Designing a minibinder against a PadR transcription regulator

The target, a transcription regulator PadR N-terminal domain-containing protein: MSIRHGLLALLERGQMYGYQLRSAFEESTGSTWPLNIGQVYTTLARLERDGLVRSLPESEAGQRPYEITDAGRADLALWFATPISRADRPRDELSIKLALALTTPGVDVRAVVQTQRSATMRALQEFTRLKYASDKPEDLPWRLVLDAMIFQAEAEVRWLDHCETSLVRHRPAPSRPATRPEAVDRADEEARR

The starting minibinder, 63 residues long: GKAERKARAARALLREFRPDSPEFLEFIEESGATEEEDIADIAKGVEIFLRDMRGRLIEILRS

Predicted starting complex, target first:
């Protein structure tokens, strides 16, 4: 999450001080991405040092509002025009968990798959419910975020179903050497549903 | 009453904006601020935070 660009985008709407920025960010994201208050104020200091925002005269109560500068608007525009780097480290905790489950003795891999699938199905049902409730034109930005979550959950369910099918098809044969674990067949049959 | 509502509002603000809030301290600790520039940004952020908190408190007490 790019906190710097989130704050710049909010300041395009009008001047705000740090508390207002945190509140506006959480409102804009439906509170799905809570924003740490220390991150807001530290990022404001960094943006001012970099010339992307400037402080305004303190309010009568002493609060310091900020506004975006021309340099800040240019930085924000570049960020919107630049795709997210695909050089990001491919880190998928679920894929790692499954790979480790397959190579760790005594792990019921089919149970790991089914436990995750149940959790993902519950998330999919919740995202679908939220999308159904978000049918107004002004909800479009939120609806597109929900769509992304739904597509990701659906893809994960489809992948987990593929894993379960693959585990059933890969049932150990009776002619295998005696040194291999025998528990895989029973776990596969119990997890199959 | 009004005095009770002001006290509740002031306590809520002080919990949220205090410089030792768990949320703020957790961010500082997790940042791993080991470079001079990051530490300077954090210090400036704390200064602004405290000033904003004072201003919000004044507004509550004047209401």
């Amino acid at each position: 999450m790019s906190i710097r660009h989130g704050l710049l985008a909010l300041l395009e709407r009008g001047q705000m001080y740090g508390y207002q920025l945190r509140s506006a960010f959480e409102e804009s994201t439906g509170s799905t991405w809570p924003l740490n208050i220390g991150q807001v104020y530290t990022t404001l200091a960094r943006l001012e040092r970099d010339g992307l925002v400037r402080s305004l005269p303190e309010s009568e109560a002493g609060q310091r509002p900020y506004e975006i500068t021309d340099a800040g608007r240019a930085d924000l525009a570049l960020w919107f025009a630049t795709p997210i780097s695909r050089a990001d480290r491919p880190r998928d905790e679920l894929s790692i968990k499954l790979a480790l489950a397959l190579t760790t003795p005594g792990v019921d891999v089919r149970a790991v798959v089914q436990t995750q699938r149940s959790a993902t199905m519950r998330a999919l049902q919740e995202f679908t419910r939220l999308k159904y409730a978000s049918d107004k034109p002004e909800d479009l930005p939120w609806r597109l975020v929900l769509d992304a979550m739904i597509f990701q959950a659906e893809a994960e369910v489809r992948w987990l179903d593929h894993c379960e099918t693959s585990l059933v098809r890969h049932r150990p044969a009776p002619s295998r050497p005696a040194t291999r674990p025998e528990a895989v067949d029973r776990a596969d049959e119990e997890a199959r549903r | 009453g009004k005095a009770e509502r002001k006290a509740r509002a002031a306590r809520a603000l002080l919990r949220e904006f205090r410089p030792d809030s768990p949320e703020f301290l957790e961010f500082i600790e997790e940042s791993g601020a080991t470079e001079e520039e990051d530490i300077a940004d954090i210090a400036k952020g704390v200064e602004i935070f405290l000033r904003d908190m004072r201003g919000r408190l004044i507004e509550i007490l004047r209401s």

The site on the target includes a helical stretch from I37 to R49, with small G38 and A45, aromatic Y41 and positively charged R46 and R49. Around it lie Y17, Y19, R22, N36, Y66 and a loop from S59 to R64. All structures and binding effects here are computed, and only experiments could confirm them.

Each mutant is made from and compared with the reference, the best design so far. At first this is the starting binder, which the model cannot place on the target with confidence.

1. What does L25A do in the binder's first helix? It is predicted to be neutral. Alanine is smaller than leucine and suits a helix, but A25 makes no lasting contact with the target, and the starting pose is too uncertain to show what L25 does. The replacement is not kept.

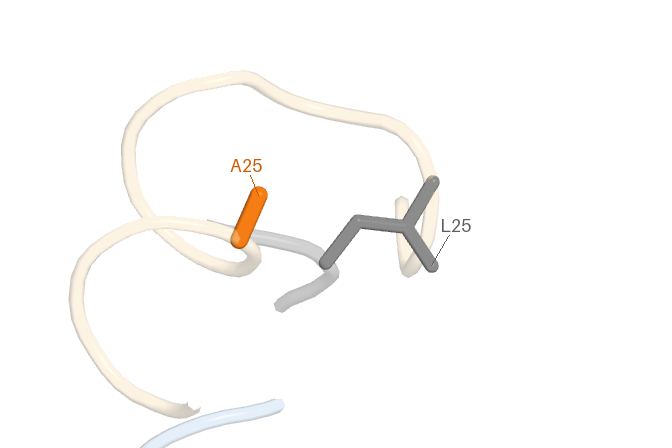
L25A, with the old binder laid onto the new pose, the old side chain gray and the new one orange; target residues, blue in close-ups, are too distant to draw here. In every panel, a dashed line is a polar contact in that particular model; the text goes by what most predictions agree on, which may be fewer bonds.

2. What if L25A is paired with P22A in the same helix? This mutant comes out ahead in the prediction and becomes the reference. Neither alanine touches the target steadily, so the effect is probably indirect. Proline constrains the backbone, and removing it may let the helix settle differently. Since L25A alone changes little, P22A appears to make the difference, though it may need A25 alongside it.

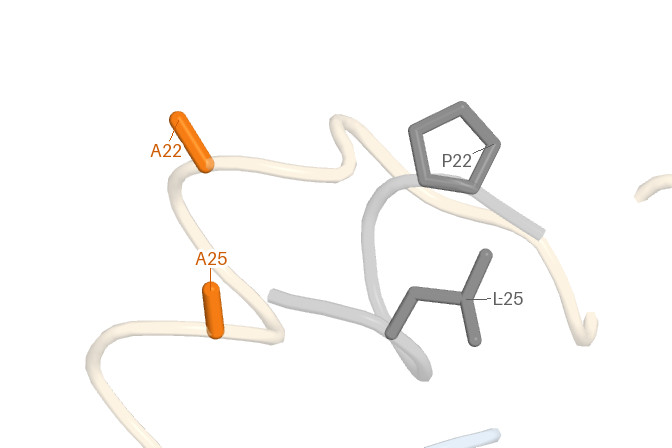
P22A and L25A, with the old binder laid onto the new pose and no target residue near enough to draw.

3. How does the binder fare with E35D in its loop and R56Y in its second helix? The pair is predicted to be beneficial, and both replacements are carried forward. Position 35 has no steady target contact before or after. R56 rests against target Y19, whereas Y56 only grazes target Y17 and Q63. Elsewhere, binder D20 gains a hydrogen bond to target Y19, and D20 and E23 form salt bridges with target R22. Binder F17, F24 and F27 lose their packing against target G38, Q39 and I3, respectively. The new charge pairing may help, but neither replacement can be credited alone.

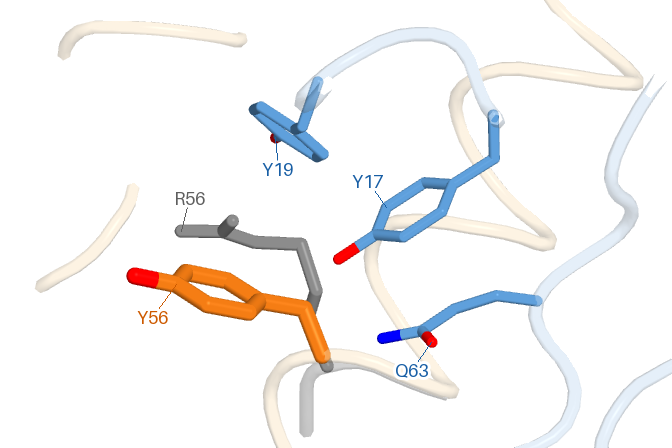
R56Y with target Y17, Y19 and Q63.

4. What follows from I48L in the second helix? By the model, this mutant is far less likely to bind, and it is dropped. Binder I48 nestles against target Y41, A45 and Y66, while with leucine no reliable pose emerges. The two side chains are equal in size but branch differently, so shape may matter in this particular background.

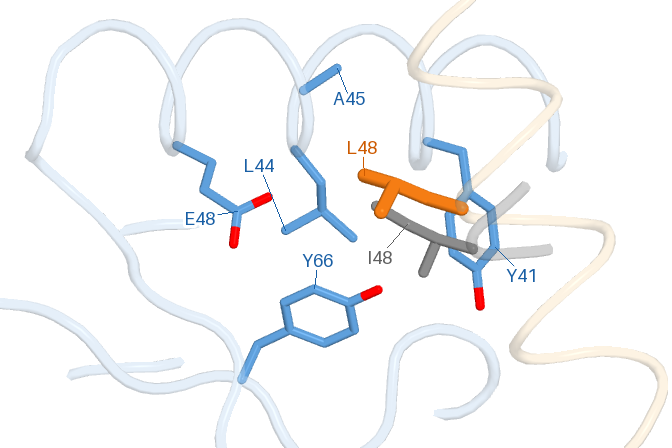
I48L with target Y41, L44, A45, E48 and Y66.

5. What is the effect of E23D in the first helix together with M53R in the second? The prediction is about level, so the reference stands. Binder E23 forms a salt bridge with target R22, lies against N36 and I37, and hydrogen-bonds to the I37 backbone. The shorter D23 loses these contacts, retaining only a backbone hydrogen bond to N36. Meanwhile, R53 leans on target Y19, which M53 only brushes, and binder I48 trades target A45 and Y66 for R64. Gains and losses may cancel.

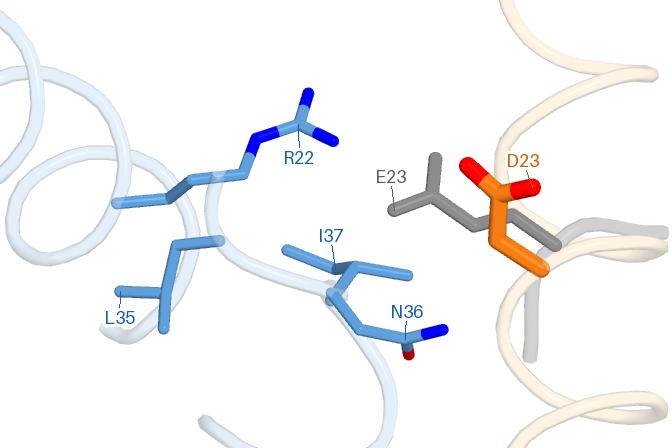
E23D with target R22, L35, N36 and I37.

6. How does the second helix respond to G55Q? The replacement is predicted to be strongly deleterious and is discarded. Binder G55 lies just within reach of target A61, G62 and Q63, and the glutamine mutant cannot be placed confidently. Glycine has no side chain, so a reasonable inference is that this target loop leaves too little room for glutamine.

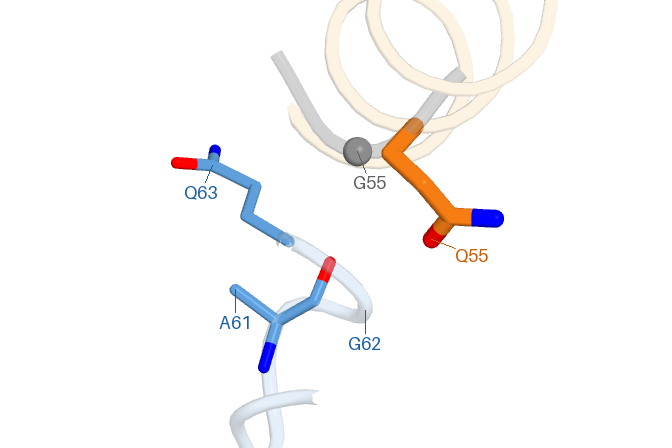
G55Q with target A61, G62 and Q63.

7. And M53H, in the same helix? It comes out far behind in the prediction, so methionine stays. M53 makes only glancing contact with target Y19, and with histidine the pose becomes uncertain. So light a contact hardly explains the loss. Because arginine is tolerated here in mutant 5, the position may suit a long, flexible, helix-friendly side chain better than a compact polar ring.

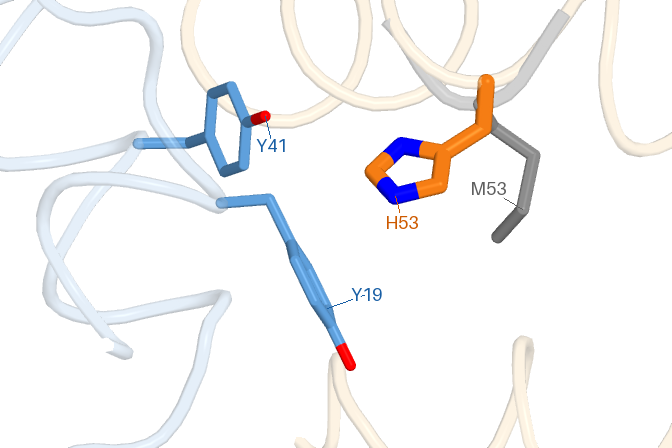
M53H with target Y19 and Y41.

8. What happens with P19E in the binder's first helix? This mutant is more likely to bind, by the model, and becomes the reference. Neither proline nor glutamate has a steady target contact here. Far along the chain, binder R62 gains a hydrogen bond to the backbone of target E60, though that need not be the cause. Relieving a proline's constraint on the helix is a plausible explanation.

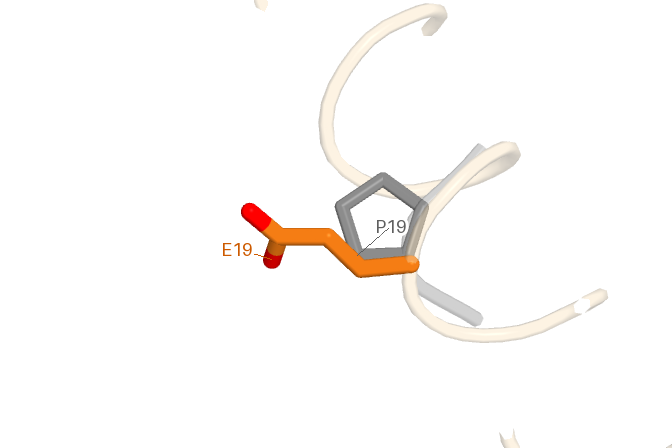
P19E, with no target residue close enough to be drawn.

9. What comes of combining F27Y in the first helix with R62M at the end of the second? The pair is predicted to be neutral and is not retained. Like phenylalanine, Y27 lies across target N36, G38, Q39 and T42. M62 gives up the hydrogen bond to the backbone of target E60 and finds no other partner, which suggests that this bond contributes little.

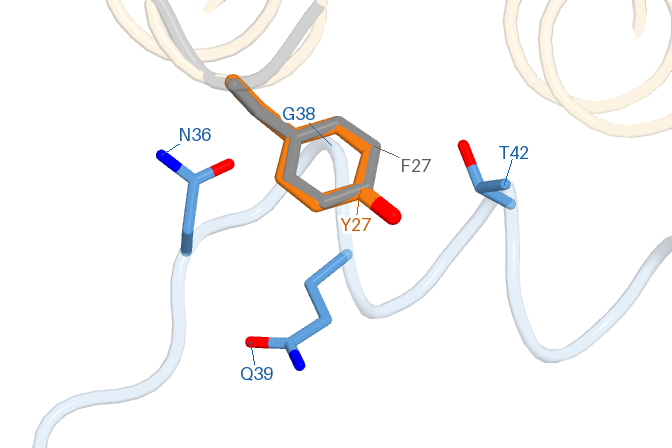
F27Y with target N36, G38, Q39 and T42.

10. Does E16N, in the first helix, change the outlook? It comes out about even in the prediction, leaving the reference in place. Binder E16 rests on target Y19, while the shorter, uncharged asparagine has no lasting target contact. Neither that packing nor the negative charge seems essential.

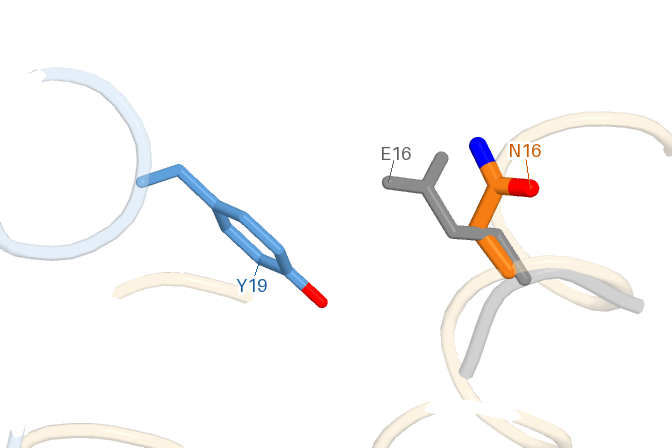
E16N with target Y19.

11. What does F27Y do by itself? By the model, binding is about as likely as before, and F27 stays. Either ring covers target N36, G38, Q39 and T42, and tyrosine's hydroxyl adds no hydrogen bond to the target. Binder R62 gains a salt bridge with target E60, without evident benefit.

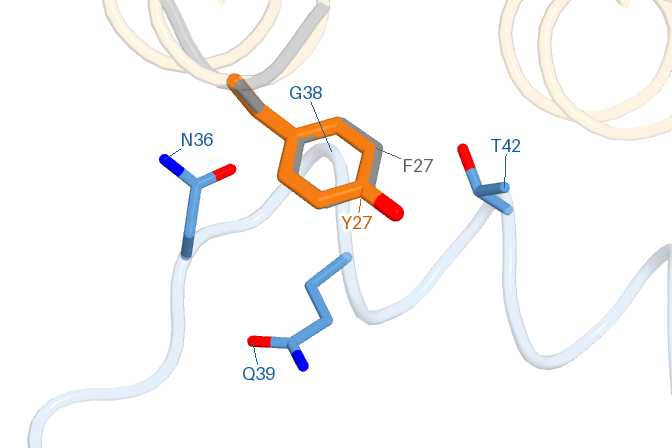
F27Y beside target N36, G38, Q39 and T42.

12. What if Y56R returns the starting residue to the second helix? The reversal is predicted to be beneficial and gives a new reference. Y56 only skims target Q63, whereas R56 settles against target Y19, where an aromatic ring can suit arginine's flat, charged end. Binder D52 shifts its packing from target Y17 to Y19 and hydrogen-bonds to the Y19 backbone. In exchange, binder D20 loses its hydrogen bond to Y19, and binder F49 its packing there. The gain in mutant 3 may therefore owe more to E35D than to tyrosine, although the backgrounds differ.

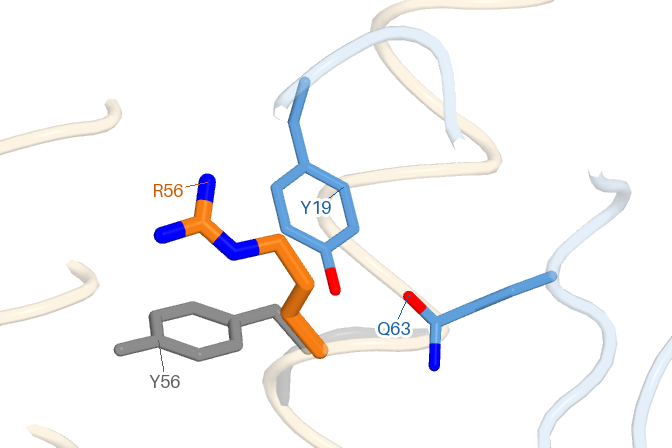
Y56R with target Y19 and Q63.

13. How does F27Y perform alongside T34E in the binder's loop? The mutant is neither ahead nor behind in the prediction, and neither replacement is kept. The ring at 27 holds its usual contacts, and position 34 has no steady target partner as threonine or glutamate. The added charge apparently finds nothing to pair with.

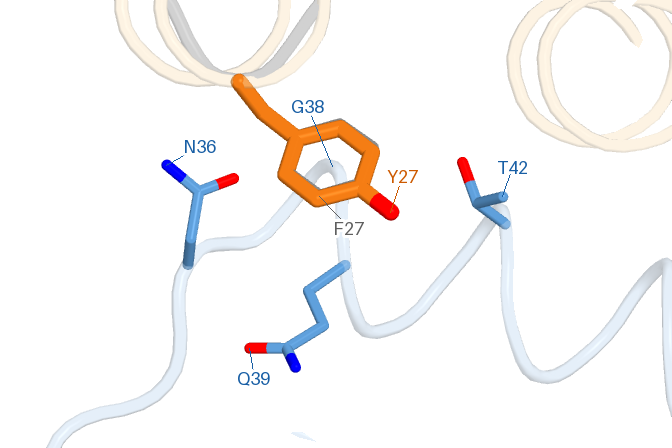
F27Y, shown with target N36, G38, Q39 and T42.

14. Does F27Y alone behave differently now that R56 is back? It is again predicted to be neutral, and the reference is unchanged. Both rings meet target N36, G38, Q39 and T42, suggesting that the flat surface they share matters more than the hydroxyl.

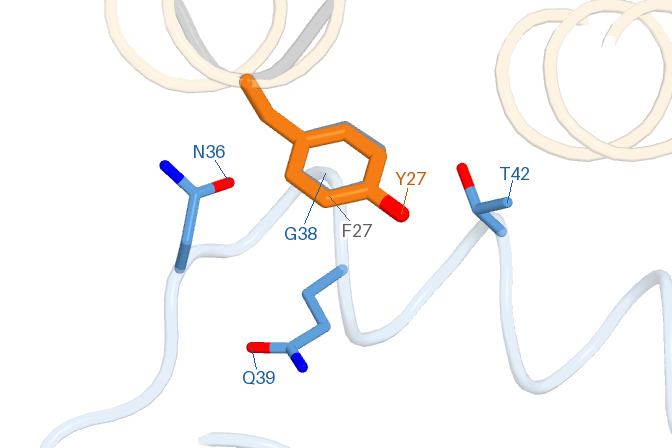
F27Y and the neighboring target residues N36, G38, Q39 and T42.

15. What results when F27Y is combined with I48L? Predicted binding is about the same, so the pair is not adopted. Y27 preserves the contacts of F27. L48 stays against target Y41 and Y66 but exchanges A45 for R64. Binder D52 leaves target Y19 to lie against Y17 and Q63 and hydrogen-bond to the R64 backbone. The heavy penalty in mutant 4 thus seems to depend on context. The two mutants differ at binder positions 19, 27 and 56, and which of these accommodates leucine is unresolved.

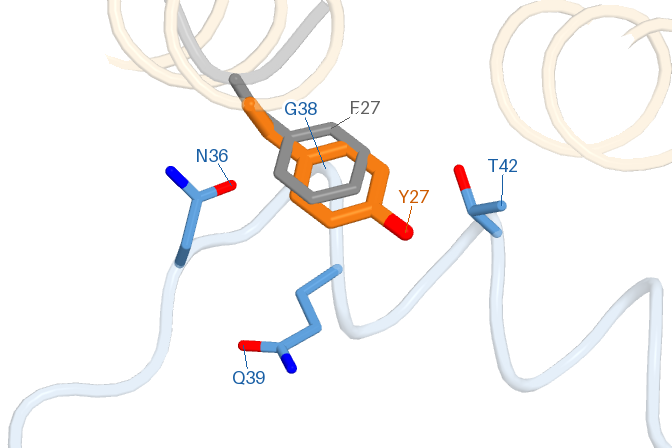
F27Y next to target N36, G38, Q39 and T42.

16. What does the charge reversal E37R do in the second helix? It is predicted to be neutral and is not carried forward. Binder E37 lies against target R49 and forms a salt bridge with it. R37 keeps the packing but brings like charges together. The contacts do not explain why this costs so little, though nearby binder D41 may help satisfy R49.

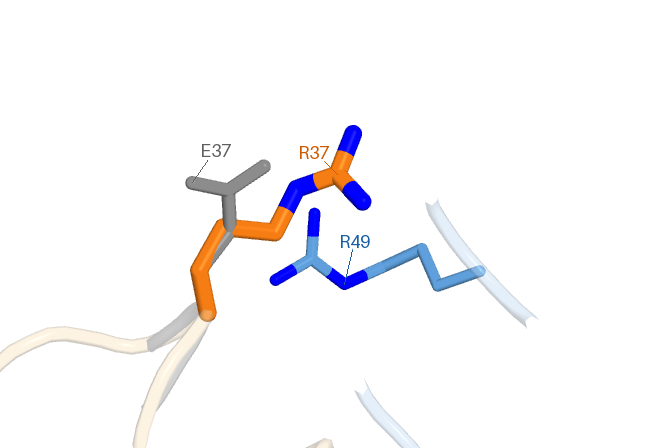
E37R with target R49.

The best design is mutant 12, which carries P19E, P22A, L25A and E35D. It comes out far ahead of the start in the prediction and has a confidently modelled interface, although none of these replacements contacts the target steadily.

Its sequence is: GKAERKARAARALLREFREDSAEFAEFIEESGATDEEDIADIAKGVEIFLRDMRGRLIEILRS

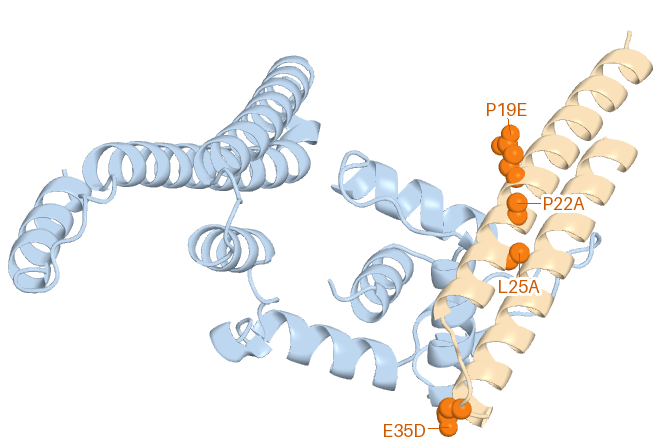
The whole final complex, with the target pale blue, the binder pale orange and the side chains that differ from the start as orange spheres.

For this target, the predictions favor a hydrophobic center flanked by acidic side chains. Binder F24, I48 and F49 gather around target Y41, with I48 also reaching A45 and Y66. An aromatic ring at binder position 27, either phenylalanine or tyrosine, covers the surface around target G38. On the flanks, binder D20 and E23 pair with target R22, while binder E37, D38 and D41 meet target R46 and R49. Binder D52 hydrogen-bonds to target Y41 and the backbone of G18 and Y19, and arginine is preferred to tyrosine at binder position 56, beside Y19. Several of these roles rest on the modelled structure alone, and the salt bridges of E23 and E37 are each lost in a mutant that fares about as well as its reference.

Within the binder, the predictions also favor replacing the prolines at 19 and 22 with helix-friendly residues, keeping glycine at 55 beside the target loop, and using a flexible side chain such as methionine at 53. They argue against glutamine at 55 and histidine at 53, and they make isoleucine the safer choice at 48, where tolerance of leucine depends on the rest of the binder.